Engineer: The target is a DUF5615 family PIN-like protein from Hyphomicrobiales: MRFLVDAQLPTAVARWISSRGHDAVHVSDLHLQDASDSVIWDLALRESAVIVSKDQDFADRRSRVKMGPQVVWIRIRNSRKAALLARLAEIFTEVEESLLAGETIITAR

The starting antibody Fv, numbered sequentially along each chain, is: VH: EVQLQQSGAELVKPGASVKLSCTASGFTFRISLIHWVKQRPEQGLEWIGRIVIGLGGTKYDPKFQGKATITADTSSNAAYLQLSSLTSEDTAVYFCARQYTQTTYWGQGTLVTVSS VL: DIVLTQSPASLAVSLGQRATISCRASESVEDDDDDYLHWYQQKPGQPPKLLIYRASNLASGIPTRFSGSGSRTDFTLTINPVEADDVATYYCQQSLDPPLAFGGGTKLEIK

Backbone model:
């Protein structure tokens, strides 16, 4: 699967998702770290990429439209990078299954 | 396979303009971050600028603002470099490069010769 | 603007020996744990070819005798052992902040 990781998450999240056999990029890889949410949205839609973000606004936008990119909304609170990655490792198989099942918004806690 | 085909060599007079093309073919990479790079004879590589095909976002090195204009056409999967007010300093090979993930694909280069 | 300074400007190395090329950035090219510094090889009459991306990752199809190291501002390309096919000019490039500058280049020759 293809993933686009938003600027508020560490680049390590994109590297970790790629290590699972996916095609994940961080917005810094594309020189888009300062891009608006609308630019990120349009890119993800064009690329059939899943948006991975801490920002509720992507999930809110997705819930209001019929067509859009799938969104993984990261709601893992108050964690350092190592704890964030460890928690993702515990739950990401379920996230992958939900994406393959066609869920449009996946909340990762 | 992604291939970048650049337009043919140009021989132009000082003061003229030229528009170079870079067309992607092969597999469809939907993310298209296209760079333009200048190399004068026996000189190093100079980054001119880049465009995100489909989104229109351009960035330039300040020393090429006013000289270079980068555009794209998503229907033809092509990017363009227009150079204006040509001088002998613009005589160079111009490369396009498509960046995706852990790869960079380069076009073959286009020689522009500015001669009176 | 981030300025990249390569050294040396030229290097002559015997076959089978180690070549070491340095690239120093005027500002850090780091975001998180990634360093947005890349290495290219260019032979006369050819476009550049990617060797190393993000400081230390070997590009597909590149022999393991090429390696990259360093972080933030100080980076090294190592070729060990040097082979005849390695005669070329080598460039570093940063991709964190526009302008996405190249280093001045290092010509590698066989002595």
């Amino acid at each position: 699967m293809r993933f686009l990781v938003d600027a508020q998450l560490p680049t390590a999240v994109a590297r970790w998702i790629s290590s699972r056999g996916h095609d994940a990029v961080h917005v810094s890889d594309l020189h888009l770290q300062d891009a608006s949410d609308s630019v990120i949205w349009d890119l993800a839609l064009r690329e059939s990429a899943v948006i991975v973000s801490k920002d509720q606004d992507f999930a809110d936008r997705r819930s209001r439209v019929k067509m859009g990119p799938q969104v993984v909304w990261i709601r893992i609170r108050n964690s350092r990078k190592a704890a964030l990655l460890a928690r993702l490792a515990e739950i990401f198989t379920e996230v992958e299954e939900s994406l393959l099942a066609g869920e449009t918004i996946i909340t990762a806690r | 396979e992604v291939q970048l085909q650049q337009s043919g060599a140009e021989l132009v007079k000082p003061g003229a303009s030229v528009k170079l093309s870079c067309t992607a073919s092969g597999f469809t990479f939907r993310i298209s971050l296209i760079h333009w790079v200048k190399q004068r004879p026996e000189q190093g590589l100079e980054w001119i600028g880049r465009i995100v095909i489909g989104l229109g976002g351009t960035k330039y090195d300040p020393k090429f603002q006013g000289k270079a204009t980068i555009t794209a056409d998503t229907s033809s999967n092509a990017a363009y470099l227009q150079l204006s007010s040509l001088t002998s300093e613009d005589t160079a090979v111009y490369f396009c490069a498509r960046q995706y993930t852990q790869t960079t694909y380069w076009g073959q280069g286009t020689l522009v010769t500015v001669s009176s | 603007d981030i300025v990249l300074t390569q050294s040396p400007a030229s290097l002559a190395v015997s076959l089978g020996q180690r070549a070491t090329i340095s690239c120093r950035a005027s500002e850090s090219v780091e975001d998180d744990d990634d360093d947005y510094l890349h290495w290219y090889q260019q032979k006369p009459g050819q476009p550049p070819k990617l060797l190393i991306y993000r400081a230390s990752n070997l590009a597909s199809g590149i022999p393991t005798r090429f390696s990259g190291s360093g972080s933030r501002t100080d980076f090294t390309l190592t070729i060990n052992p040097v082979e005849a096919d390695d005669v070329a000019t080598y460039y570093c490039q940063q991709s964190l902040d526009p302008p996405l500058a190249f280093g001045g280049g290092t010509k590698l020759e066989i002595k």

Analyst: Every structure and binding outcome here is a prediction from modeled complexes, not a measurement.

Engineer: Heavy Y100 hydrogen-bonds to target D23, light Y36 to target R15 and D29, and light L100 rests against target H31. What happens with heavy Y100->N / light Y36->T / light L100->Y?

Analyst: The variant ranks far lower, and no reliable binding arrangement emerges. Shortening both tyrosines may put their partners out of reach, but the replacements can't be judged separately. The starting design remains the current lead.

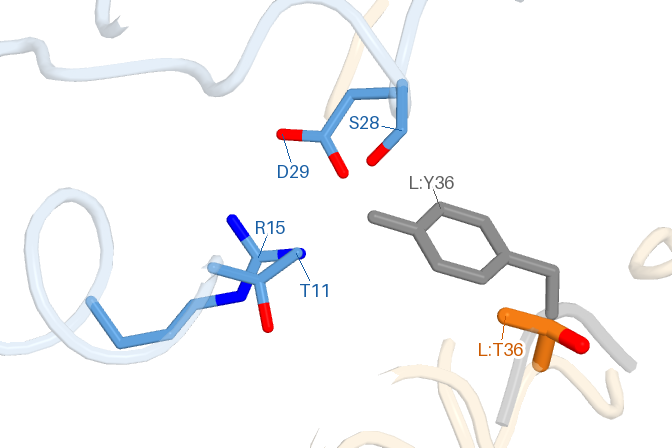
Light Y36->T beside target T11, R15, S28 and D29, with the old side chain gray, the new one orange and the target blue. Each close-up shows one of several predicted models, with close polar atoms joined by dashes; the text goes by what most predictions agree on, which may be fewer bonds.

Engineer: Heavy I53 has no consistent target contact, while light D31 touches target T11 and hydrogen-bonds to S28. How about heavy I53->R / light D31->L?

Analyst: This ranks far higher and becomes the current lead. Heavy R53 forms a salt bridge with target E47, and light L31 packs against target T11. The new charge pair plausibly helps, as might removing an acid from a very acidic loop, though neither is isolated.

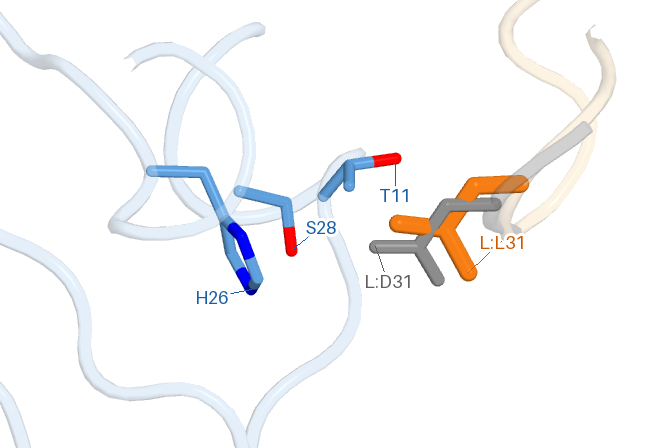
Light D31->L near target T11, H26 and S28.

Engineer: Light L96 now only grazes target H31. What does light L96->R do?

Analyst: The ranking holds about level, so the current lead stays. Arginine merely brushes target H31 and Q33, apparently finding no partner for its charge.

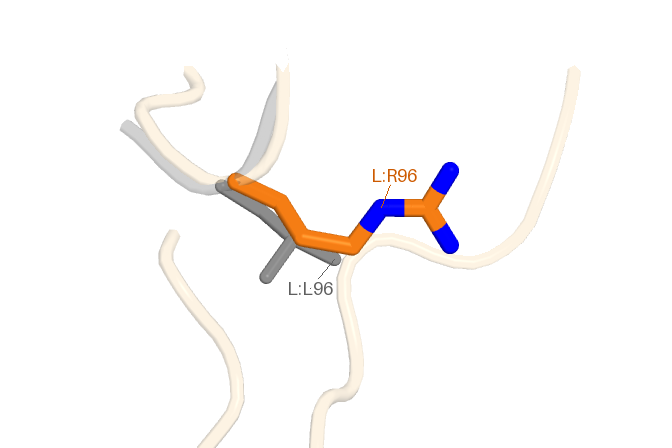
Light L96->R, with no target residue close enough to draw.

Engineer: Light D32 lies against target P10 and T11, bonding to the latter's backbone. Light Y36 bonds to target R15 and D29, and light R54 sits against that same positive R15. And light D32->L / Y36->Q / R54->E?

Analyst: It ranks far lower, without a dependable docked structure, and is dropped. A glutamate near target R15 looks attractive on paper, but any benefit may be outweighed by losing the aspartate's hydrogen bond and the tyrosine's ring.

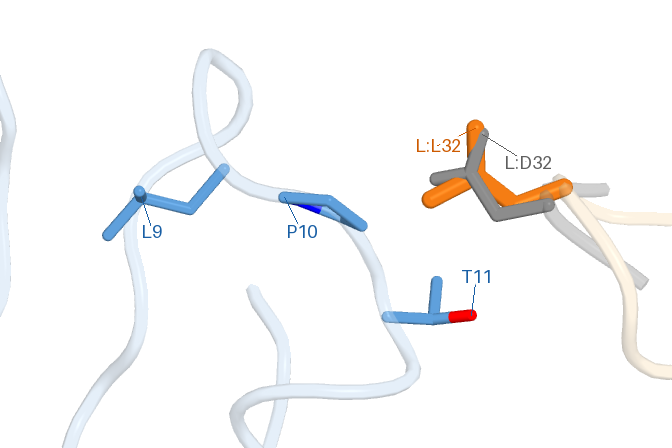
Light D32->L, laid onto the earlier design's pose, with target L9, P10 and T11.

Engineer: Heavy S32 makes only glancing contact with target L30. How does heavy S32->L fare?

Analyst: Far lower in rank, so serine stays. The leucine finds no consistent contact, while heavy R50 loses its bond to target H31 and heavy L55 leaves target L32 and V39. The added bulk may disturb neighboring loops.

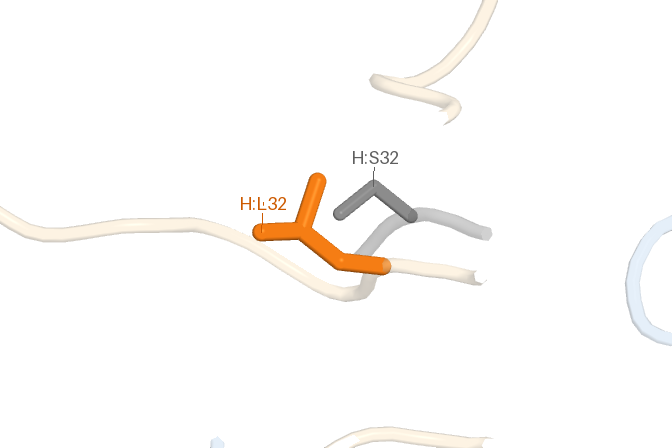
Heavy S32->L, with no target residue within drawing range.

Engineer: Next door, heavy L33 packs against target L30. What about heavy L33->E?

Analyst: That variant ranks far lower and yields no trustworthy complex, so we keep leucine. Pressing a carboxylate against a hydrophobic side chain probably strips away its water without offering a compensating partner.

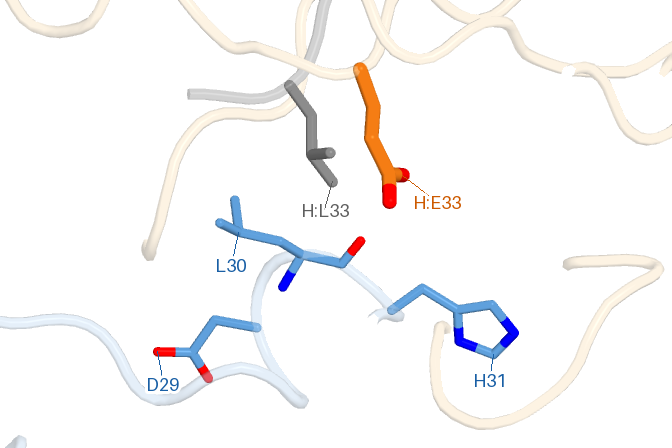
Heavy L33->E beside target D29, L30 and H31.

Engineer: Back at light L96, which skims target H31, what comes of light L96->K?

Analyst: There is no real change in rank, and the current lead stands. Lysine also just skims target H31. Leucine, arginine and lysine seem interchangeable at this peripheral position.

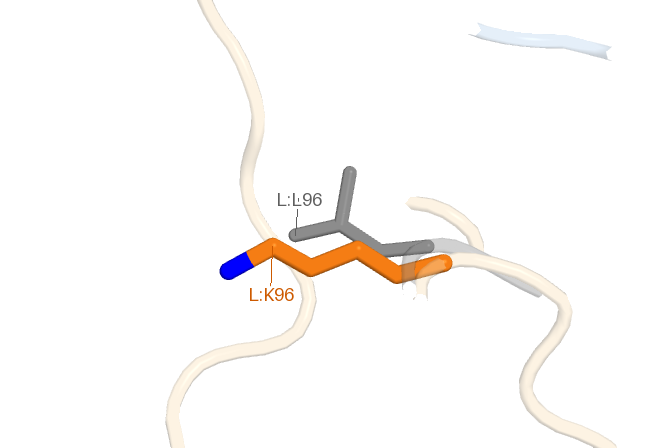
Light L96->K, with no target residue near enough to show.

Engineer: Heavy I31 packs against target V25, L30 and E47. Where does heavy I31->L land?

Analyst: It ranks higher and takes over as the current lead. Leucine keeps target V25 and E47, gives up L30, and reaches R2, L43 and A49. Its branch lies farther from the backbone, which likely suits this patch of hydrophobic side chains and the nonpolar stems of charged ones.

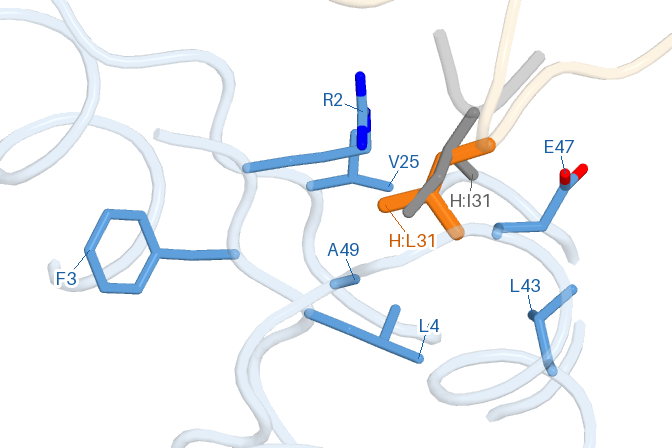
Heavy I31->L among target R2, V25, L43, E47 and A49.

Engineer: With heavy L31 in that patch and light L96 lightly touching target H31 and Q33, what about heavy L31->V / light L96->F?

Analyst: The pair ranks far lower and isn't kept. Valine still meets target L43 and E47 but misses R2, V25 and A49, and phenylalanine has no lasting contact. I suspect valine's shorter reach, though this variant can't separate the two.

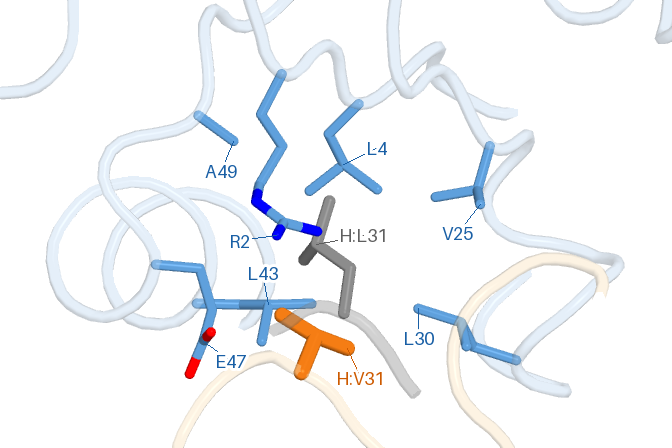
Heavy L31->V with target R2, V25, L43, E47 and A49.

Engineer: Heavy R30 forms a salt bridge with target E47 and bonds to the R46 backbone, but lies against the positive R2. Heavy R50 bonds to target H31, and light R54 adjoins target R15. What of heavy R30->Y / heavy R50->K / light R54->G?

Analyst: It ranks lower, leaving the current lead in place. Tyrosine touches only target R2, lysine barely reaches target L30 and H31, and glycine makes no regular contact. Relieving like-charge pairs apparently doesn't repay the lost bonds and packing.

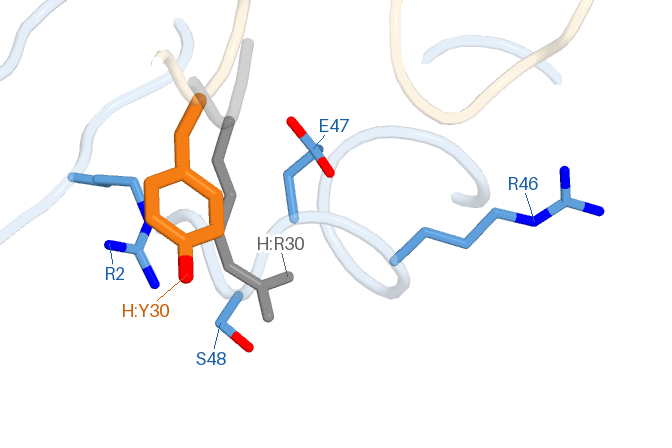
Heavy R30->Y near target R2, R46, E47 and S48.

Engineer: Heavy R53 pairs with target E47, and light S95 bonds through its backbone to target H31. How does heavy R53->P / light S95->I compare?

Analyst: The ranking falls far lower, so both are discarded. Isoleucine preserves the backbone bond, but proline loses target E47, and heavy R30's salt bridge to it goes too. Lost charge pairing, perhaps with a distorted loop, is the likelier cause.

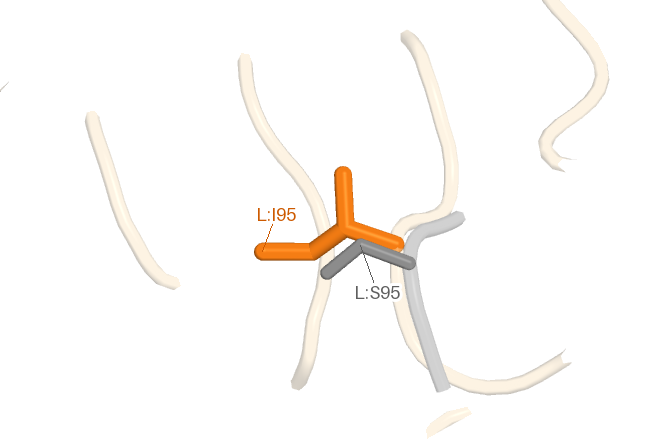
Light S95->I, with no target residue close enough to appear.

Engineer: Heavy T101 rests on target D23, heavy Q102 grazes target S18, and light L100 packs against target H31. What follows from heavy T101->S / heavy Q102->T / light L100->V?

Analyst: This variant ranks higher and is carried forward as the current lead. Heavy S101 hydrogen-bonds to target R15, while heavy T102 and light V100 make only faint contacts. Heavy Y100 gains a bond to the target A24 backbone, and heavy L33 reaches target H31. Smaller side chains may let the loops settle better, though the credit belongs to the set.

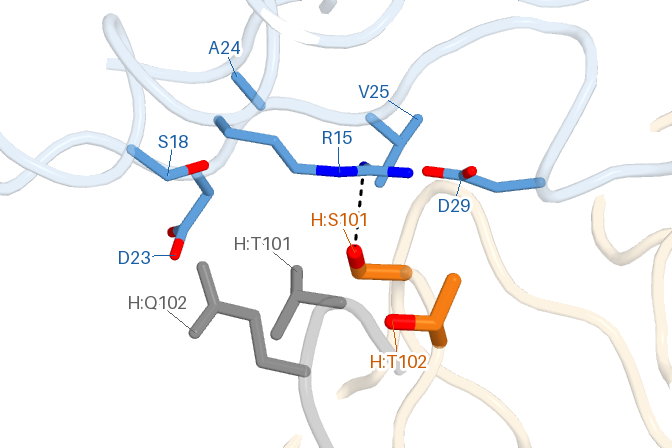
Heavy T101->S / Q102->T with target R15, S18, D23, A24, V25 and D29.

Engineer: Heavy Y100 now has that backbone bond and lies on target D23 and V25, while light P99 has no stable contact. What about heavy Y100->F / light P99->T?

Analyst: It ranks far lower, and the current lead is unchanged. The binder shifts, with phenylalanine moving to target L30 and E47, heavy L31 losing much of its patch, and threonine just brushing target H31. The tyrosine hydroxyl may fix the orientation, but removing proline could also loosen its loop.

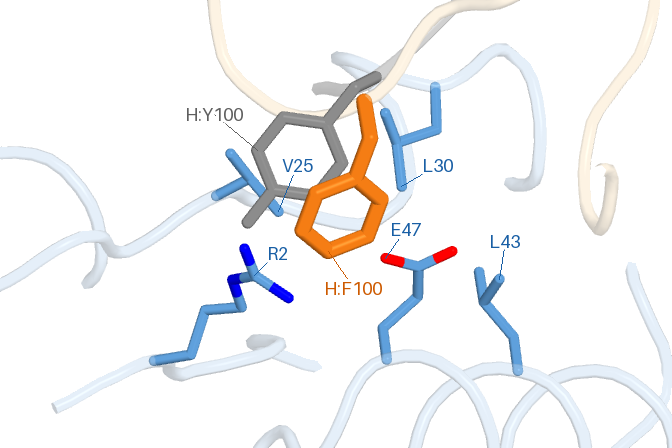
Heavy Y100->F, with the old binder laid onto the new pose, near target R2, V25, L30, L43 and E47.

Engineer: Heavy L31 packs against target R2, V25, L43, E47 and A49, with a backbone bond to E47. What does heavy L31->V do alone?

Analyst: By itself it ranks far lower, so leucine stays. Valine holds no consistent contact, and heavy R30 and R53 lose their packing against target E47. It seems too short to anchor this region, which could also explain the earlier valine variant.

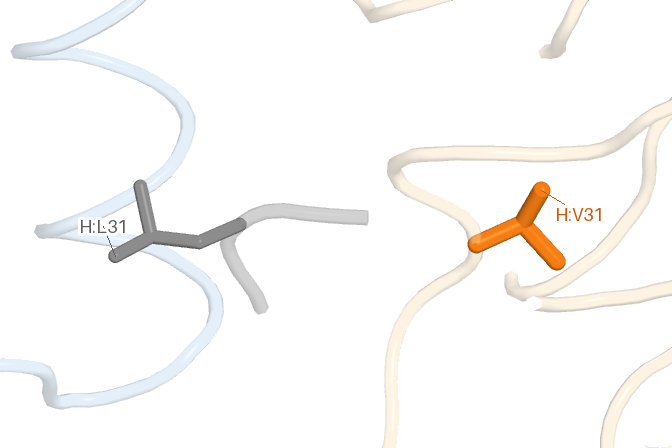
Heavy L31->V, with the old binder laid onto the new pose and no target residue close enough to draw.

Engineer: Heavy R53 has its salt bridge to target E47, and light L31 touches target T11. How does heavy R53->V / light L31->Y turn out?

Analyst: It ranks lower and is set aside. Tyrosine spreads across target T11, H26, S28 and Q33, but valine loses target E47. The broader contact probably fails to make up for the salt bridge, although tyrosine's own effect is unknown.

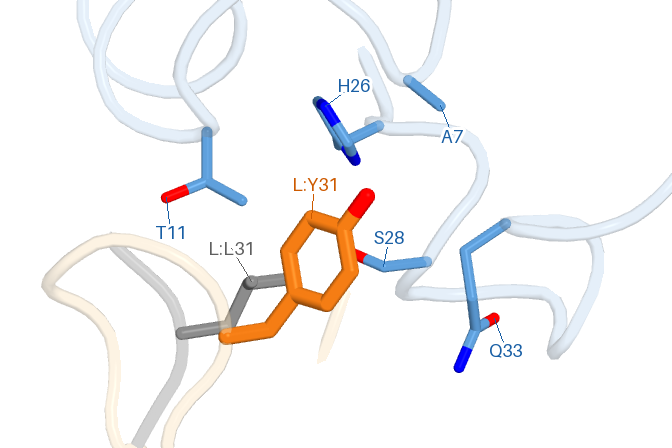
Light L31->Y with target A7, T11, H26, S28 and Q33.

Engineer: Which design is best overall?

Analyst: The one carrying heavy I31->L / I53->R / T101->S / Q102->T and light D31->L / L100->V. It ranks far higher than the start, with a confidently predicted interface. Its sequence is: VH: EVQLQQSGAELVKPGASVKLSCTASGFTFRLSLIHWVKQRPEQGLEWIGRIVRGLGGTKYDPKFQGKATITADTSSNAAYLQLSSLTSEDTAVYFCARQYSTTTYWGQGTLVTVSS VL: DIVLTQSPASLAVSLGQRATISCRASESVELDDDDYLHWYQQKPGQPPKLLIYRASNLASGIPTRFSGSGSRTDFTLTINPVEADDVATYYCQQSLDPPVAFGGGTKLEIK

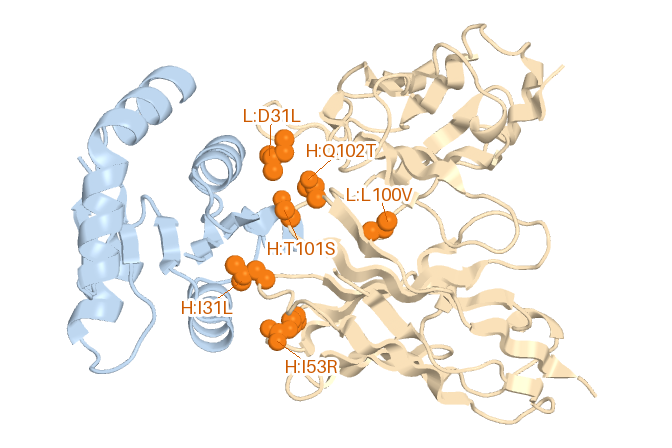
The whole final complex, with the target pale blue, the binder pale orange and side chains that differ from the start as orange spheres.

Engineer: So what does this target want from a binder?

Analyst: The predictions favor hydrophobic anchors ringed by polar partners. The clearest evidence is for leucine at heavy 31, against target V25, L43 and A49, and leucine at heavy 33, against target L30. Around them, they favor arginine at heavy 53 for target E47, arginine at heavy 50 for target H31, and tyrosine at heavy 100 for the target A24 backbone. Light Y36 and heavy S101 offer hydrogen bonds to target R15, while the aspartates at light 32 to 34 meet target T11, R15 and K81. Those preferences rest on grouped replacements or modeled contacts alone, so they are less certain.

Light 96 tolerates a positive charge without gaining from it. The predictions argue against shortening heavy 31, enlarging heavy 32, putting an acid at heavy 33, or giving up established hydrogen bonds and salt bridges to remove a like-charge neighbor.